The chemical problem at this site was to cover exposed greasy side chains while accommodating the charged groups beside them. The target, a bacterial chalcone isomerase domain-containing protein, offered phenylalanines and leucines spread over strands, loops and helices, with arginine and lysine nearby. All structures and outcomes here were computed, and no binding was measured.

Target sequence: MPLPGWVETSASCGRGTFSLFFFDIYHAALFAPDGRYDGTAPYALKLSYMRDVSSKLIVNASVDEMRRQGINDEAKLAEWTDWMEQNFPNMQNGDDAVMVALEDGGMALYHNQIKLGKTDDPAFTKAFFSIWLADNALKPKLSRQLRGLGAG

Starting binder, a 92-residue minibinder: QRFNLREYFKGMSEDEKDDPIEFLIEFLKNKLEAFAKNHHHHSHHHITRENVKKALRELMEEAEDTDEEIDEEEFLKRLMARAMKVIREENQ

The predicted pose of the binder on its target:
Amino acid sequence: MPLPGWVETSASCGRGTFSLFFFDIYHAALFAPDGRYDGTAPYALKLSYMRDVSSKLIVNASVDEMRRQGINDEAKLAEWTDWMEQNFPNMQNGDDAVMVALEDGGMALYHNQIKLGKTDDPAFTKAFFSIWLADNALKPKLSRQLRGLGAG
Amino acid sequence: QRFNLREYFKGMSEDEKDDPIEFLIEFLKNKLEAFAKNHHHHSHHHITRENVKKALRELMEEAEDTDEEIDEEEFLKRLMARAMKVIREENQ
Repeated sequence: MPLPGWVETSASCGRGTFSLFFFDIYHAALFAPDGRYDGTAPYALKLSYMRDVSSKLIVNASVDEMRRQGINDEAKLAEWTDWMEQNFPNMQNGDDAVMVALEDGGMALYHNQIKLGKTDDPAFTKAFFSIWLADNALKPKLSRQLRGLGAG
Repeated sequence: QRFNLREYFKGMSEDEKDDPIEFLIEFLKNKLEAFAKNHHHHSHHHITRENVKKALRELMEEAEDTDEEIDEEEFLKRLMARAMKVIREENQ
């Protein structure tokens, strides 16, 4: 299945840079068919990497953030970890990752416009996108920027 | 890019200074592991998250009283040297 045509075609819902300390890691942009995010699928998050980041780091950081946001079901976290380990690539400077929240409640993952995998699990999809989009996300200013709520 | 290390650390809360974001710690650990891999055939160093946290905290403490601008390369070199010192102290 190709990347949806509304990804990257016009103005994003919002965008910003994810940084660790003073290290800029990737530029993030959120897309939706009408350019507005209201919390309902479909929408897509595009990460444009500015540094090399290993798949192991990406998986571990994702799981750590899900736990910090309140997910305590270790059996589910282990299942989701396995999926991410199977599907997440090492990211290099210049690479794009696109995650698409699908109308069926699942998620599709693309690396440089090539589909890497799909999950039908709506709980995983919600938890995964919450890493960036929750009000209590690790980077709450970036979350607001992505959702079109302003820099504030 | 250059930055003022003291000013950056002043923006962190005391809780963040004592327990930095794990994503940052793992990112820094990966950078330091690459340095260790490239330096010596005889190295026995195993860099842990705790080594990185301690090294970072010690750098933050040193920066409190300096008005110093450094770049990323210099920061990573200092963090590496500090991490190696922490490792050596733990192996005594």

Each trial mutated the best design so far and was compared with it.

## Trial 1: position 72

E to Y at position 72 ranked far lower and was discarded. In the binder's fourth helix, the glutamate had lain against target F23 and formed a salt bridge with target R51. With tyrosine, no reliable binding pose was found, perhaps because a bulky neutral ring could not replace that charge pairing.

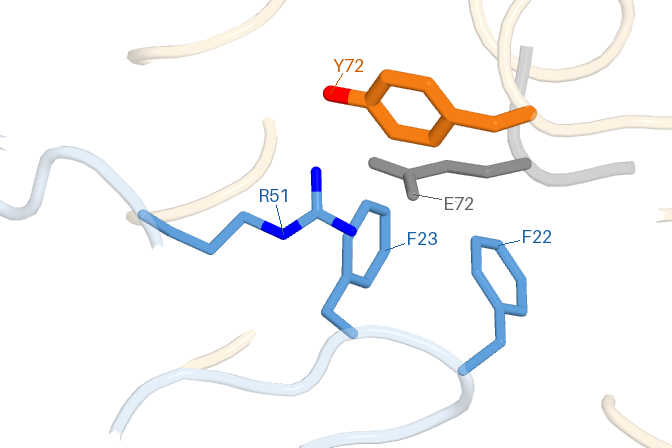
E to Y at position 72 near target F22, F23 and R51, with the old side chain gray, the new one orange and target residues blue. Only one of the repeated predictions is pictured each time, with dashes for its possible hydrogen bonds; only those that persist from model to model count as bonds in the text.

## Trial 2: positions 23, 24 and 72

F to M at position 23, L to Y at position 24 and E to W at position 72 together underperformed badly in silico and were dropped. In the second helix, binder F23 had touched target F18, L20, L57 and A61, while binder L24 met target L20 and F21. The pose became uncertain, and the loss could not be assigned to any one mutation.

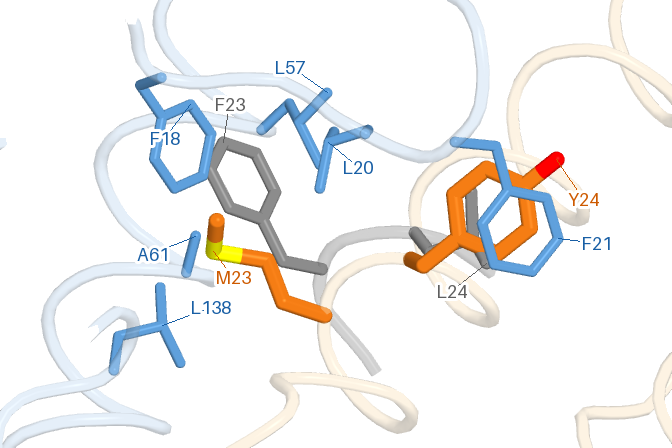
F to M at position 23 and L to Y at position 24, with target F18, L20, F21, L57, A61 and L138.

## Trial 3: positions 12, 20 and 56

M to L at position 12, P to L at position 20 and L to F at position 56 scored far above the starting design, and all were kept. Binder L12, in a loop, still touched target F21, and binder F56, in the third helix, made no steady target contact. The proline had made none either, but its replacement reached target L20, F21 and F23. Leucine plausibly improved both this packing and the second helix, though the trial did not separate the mutations.

The pose also shifted. Binder D15 gained a salt bridge with target R68, and binder F23 left target F18, L20 and L57.

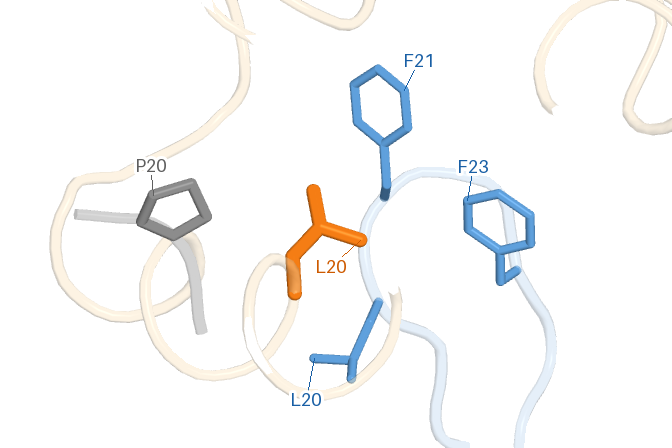
P to L at position 20 with target L20, F21 and F23, the old binder overlaid on the new pose.

## Trial 4: position 9

F to L at position 9 was predicted to bind much worse and was rejected. The phenylalanine, in the first helix, had rested on target F21. Leucine gave no dependable pose, suggesting that hydrophobicity alone was not enough here.

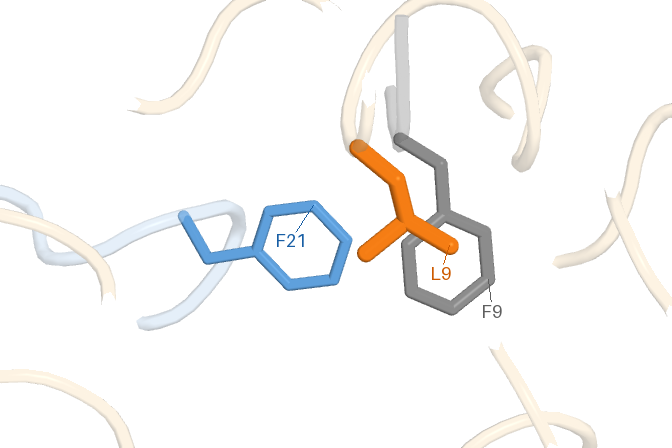
F to L at position 9 beside target F21.

## Trial 5: position 12

L to A at position 12 ranked far lower, so leucine stayed. Alanine was apparently too short to reach target F21, and binder E16 also lost its hydrogen bond to that residue's backbone.

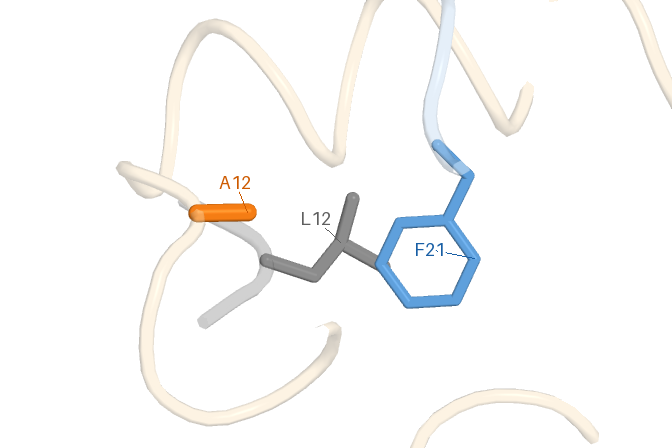
L to A at position 12 beside target F21.

## Trial 6: position 23

F to V at position 23 scored far below the best design so far and was discarded. The binder's ring had by then settled against target F23, I25 and R51. Valine left the pose unresolved, probably because it filled less space and suited a helix poorly.

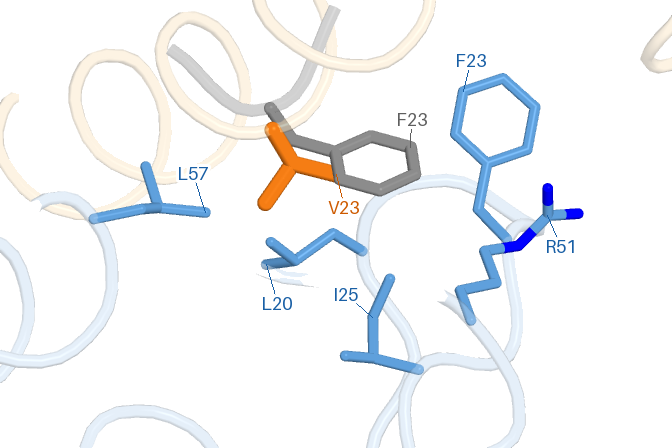
F to V at position 23 with target L20, F23, I25, R51 and L57.

## Trial 7: positions 19, 20 and 72

D to Q at position 19, L to V at position 20 and E to K at position 72 underperformed in silico and were not kept. Binder Q19 shed a like-charge pairing with target D64 and hydrogen-bonded to the backbone of target A61. However, binder V20 no longer reached target F23, and binder K72 placed a positive charge beside target R51. These costs may have outweighed the gain, although a pose survived without that salt bridge.

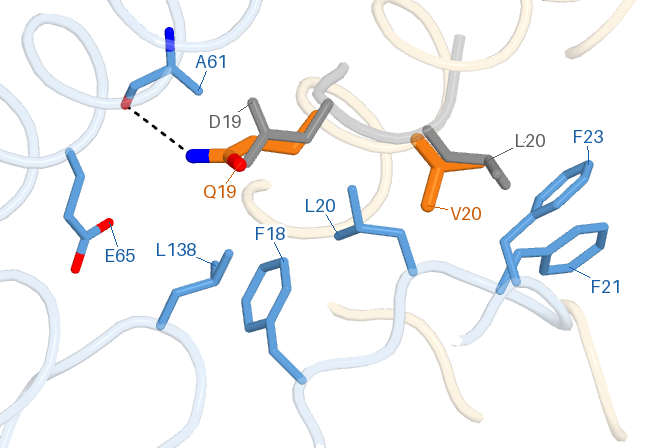
D to Q at position 19 and L to V at position 20, with target residues including L20, F21, F23 and A61.

## Trial 8: position 72

With E to Q at position 72, predicted binding fell sharply, and glutamate was retained. It had touched target F22 and F23 while pairing with R51, whereas glutamine yielded no credible pose. Because the two side chains are similar in size, this pointed to the value of the negative charge.

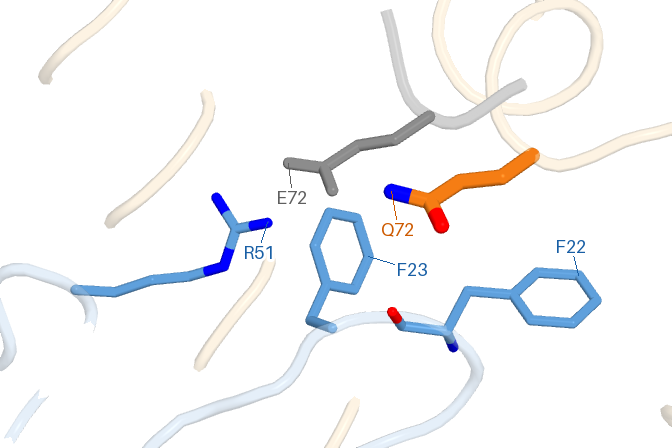
E to Q at position 72 with target F22, F23 and R51.

## Trial 9: position 22

E to H at position 22 ranked far lower and was dropped. This second-helix glutamate had only grazed target L57, yet histidine left the binder's placement in doubt. The contacts did not explain the loss.

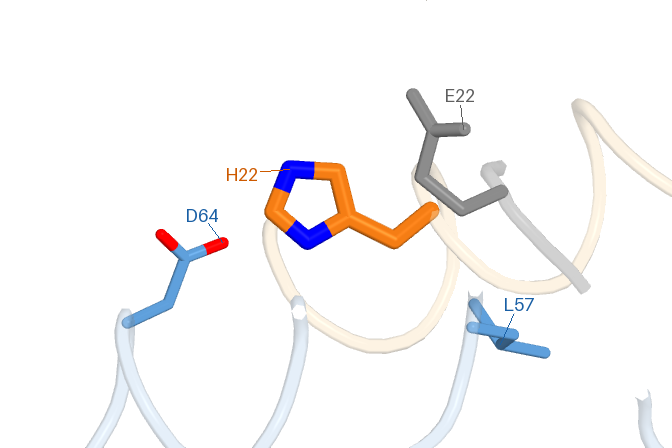
E to H at position 22 near target L57 and D64.

## Trial 10: position 3

F to Y at position 3 outperformed the best design so far in silico and was carried forward. Both rings lay against target F22 from the binder's opening loop. The added hydroxyl may have suited a partly exposed position, but no new contact accounted for the gain.

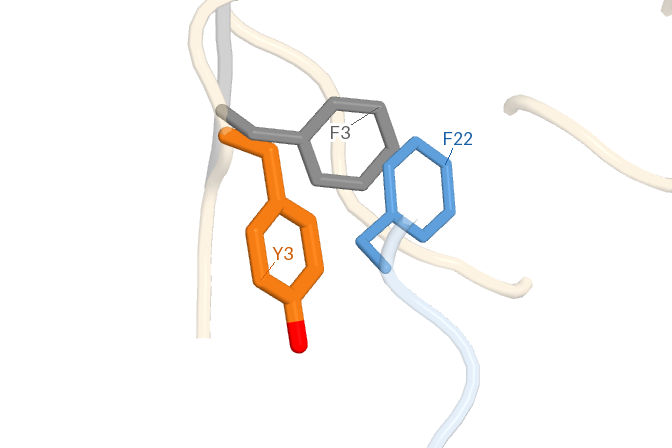
F to Y at position 3 beside target F22.

## Trial 11: position 86

V to K at position 86 scored far lower and was rejected. Neither side chain made steady target contact from the fourth helix, but the pose moved, separating binder L12 from target F21 and breaking the salt bridge between binder D15 and target R68. Lysine may have disturbed the binder's own packing.

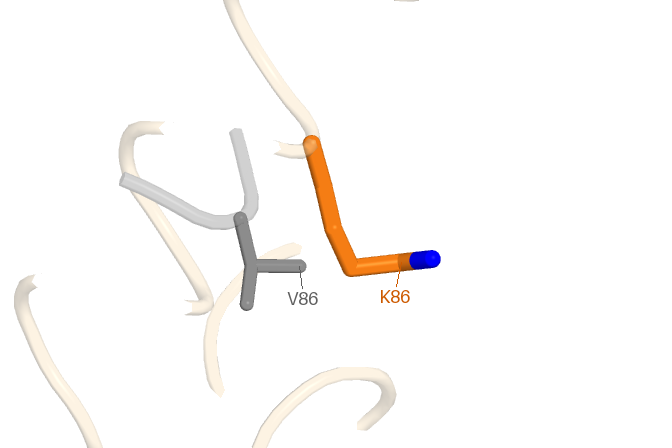
V to K at position 86, with no target residue close enough to draw.

## Trial 12: position 75

F to Y at position 75 was predicted to bind far worse and was discarded. From the fourth helix, the phenylalanine had nestled against target F21, F22 and F23. Tyrosine produced no trustworthy pose, possibly because this aromatic cluster offered its hydroxyl neither room nor a partner.

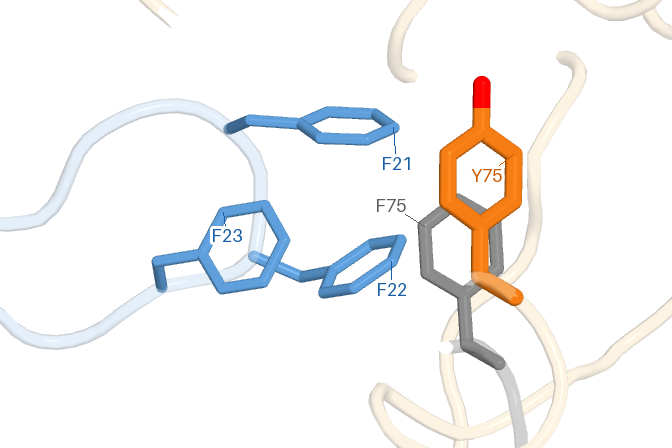
F to Y at position 75 with target F21, F22 and F23.

## Trial 13: positions 9, 19 and 26

F to I at position 9, D to L at position 19 and E to D at position 26 ranked about level with the best design so far and were not adopted. Binder I9 kept contact with target F21, so a ring was not essential there in this combination. Binder L19 added contacts with target F18 and A61. In the same helix, binder D26 kept the hydrogen bonds to target S54 but no longer packed against it. Gains and losses may have cancelled.

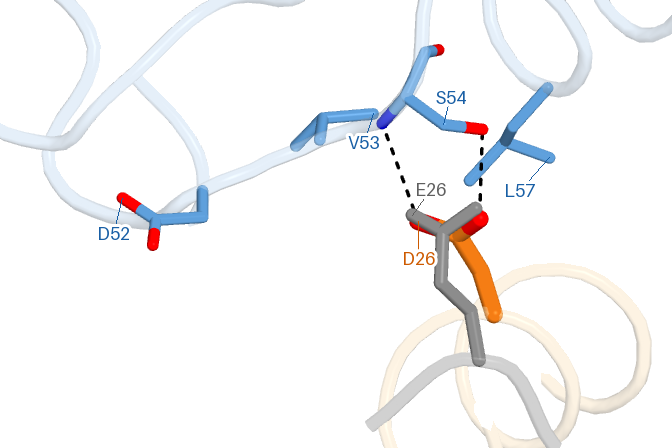
E to D at position 26 with target D52, V53, S54 and L57.

## Trial 14: position 12

L to M at position 12, restoring the original residue, ranked far lower and was dropped. Methionine lost contact with target F21, the pose shifted, and the salt bridges to target R68 and K139 disappeared. Since both a shorter and a more flexible side chain had lost ground, leucine's branched shape seemed important to this pose.

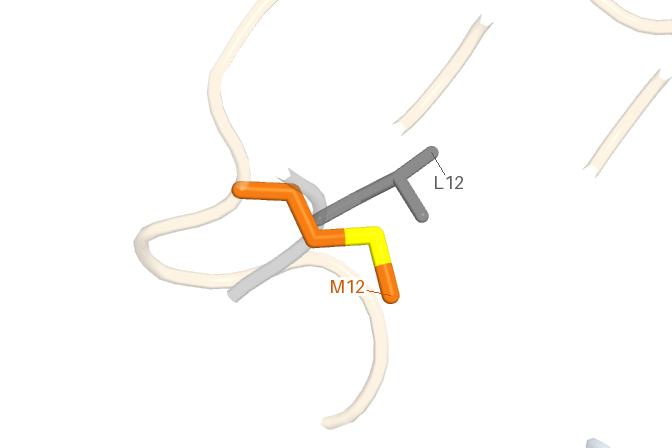
L to M at position 12, with the old binder overlaid on the new pose and no target residue close enough to draw.

## Trial 15: position 19

D to L at position 19, alone this time, scored above the best design so far and was kept. The aspartate had touched target L20 while sitting near the like-charged D64. Leucine removed that charge and covered target F18, L20 and A61, a likely source of the gain. Binder F23 also moved onto target L20, V53 and L57. In hindsight, the other mutations of trial 13 had probably offset this benefit.

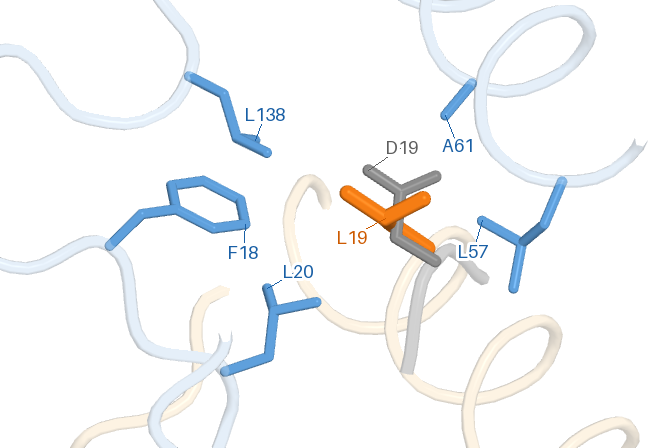
D to L at position 19 with target F18, L20, L57, A61 and L138.

## Trial 16: position 71

D to T at position 71 left the ranking essentially unchanged and was not adopted. Neither residue at this binder loop position engaged the target steadily.

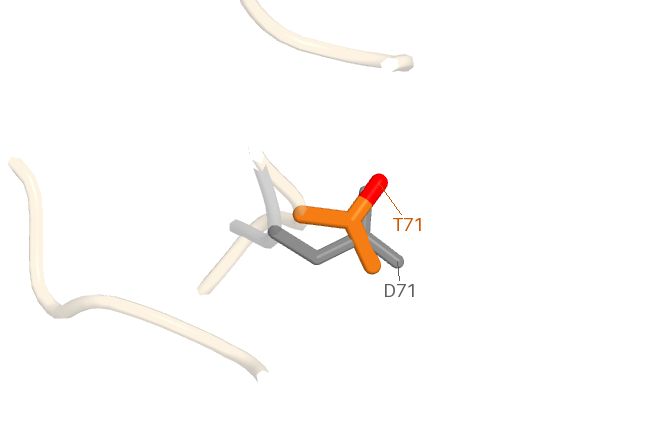
D to T at position 71, with no target residue close enough to draw.

## Trial 17: position 42

H to K at position 42 performed about the same in silico and was not kept. This loop position had no steady target contact before or after. Elsewhere, target F21 exchanged binder F56 and M60 for binder F9.

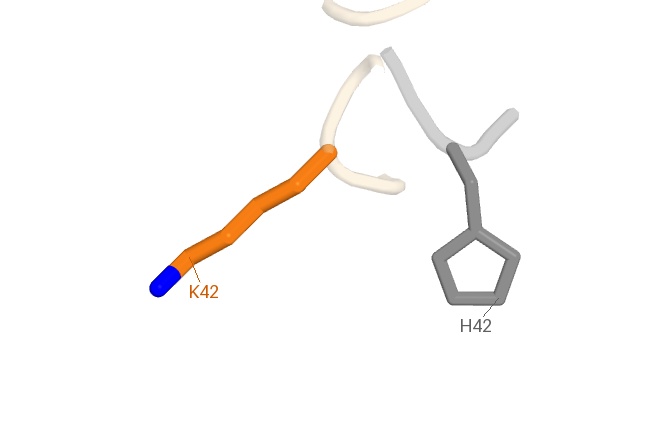
H to K at position 42, with no target residue close enough to draw.

## Trial 18: position 59

L to M at position 59 made little difference to predicted binding, so leucine remained. Neither side chain held a target contact from the third helix, and the same exchange around target F21 recurred.

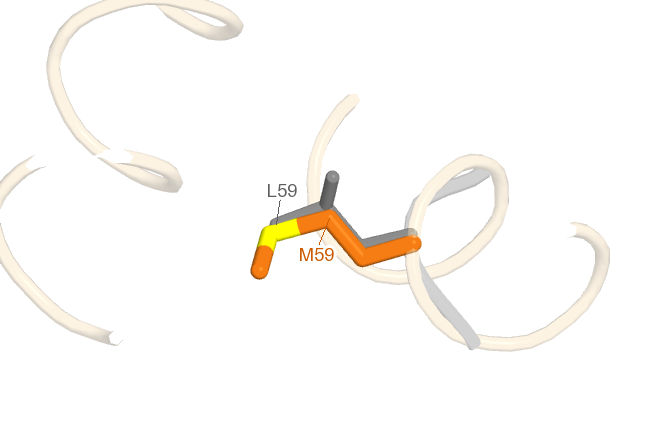
L to M at position 59, with no target residue close enough to draw.

## The final design and the target's preferences

The best design overall came from trial 15. It carried Y3, L12, L19, L20 and F56, had a confidently predicted interface, and ranked far above the start.

Final binder: QRYNLREYFKGLSEDEKDLLIEFLIEFLKNKLEAFAKNHHHHSHHHITRENVKKAFRELMEEAEDTDEEIDEEEFLKRLMARAMKVIREENQ

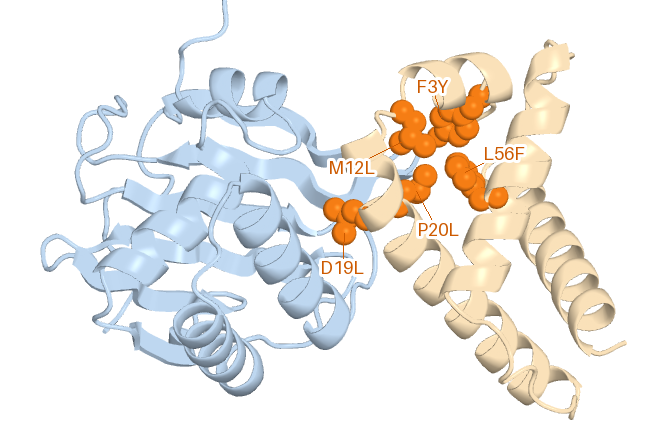
The final complex, with the target pale blue, the binder pale orange and side chains that differ from the start as orange spheres.

The predictions favored close hydrophobic packing around the target's F21, F22 and F23 loop, supplied by the binder's tyrosine at position 3, leucines at 12 and 20, and phenylalanine at 75. Leucine at 19 and phenylalanine at 23 extended this cover over target L20 and its neighbors. Around that core, glutamate was preferred at 72, opposite target R51. Binder D15 and E16 paired with target R68 and K139, and binder E26 hydrogen-bonded to target S54, though none of these three was tested alone.

The predictions disfavored an acid at binder position 19, losing the acid at 72, shrinking the side chains at 12 or 23, methionine at 12, and a hydroxyl at 75. They also warned against leucine at 9, histidine at 22 and lysine at 86, the last two showing that a position could matter while making little or no contact with the target.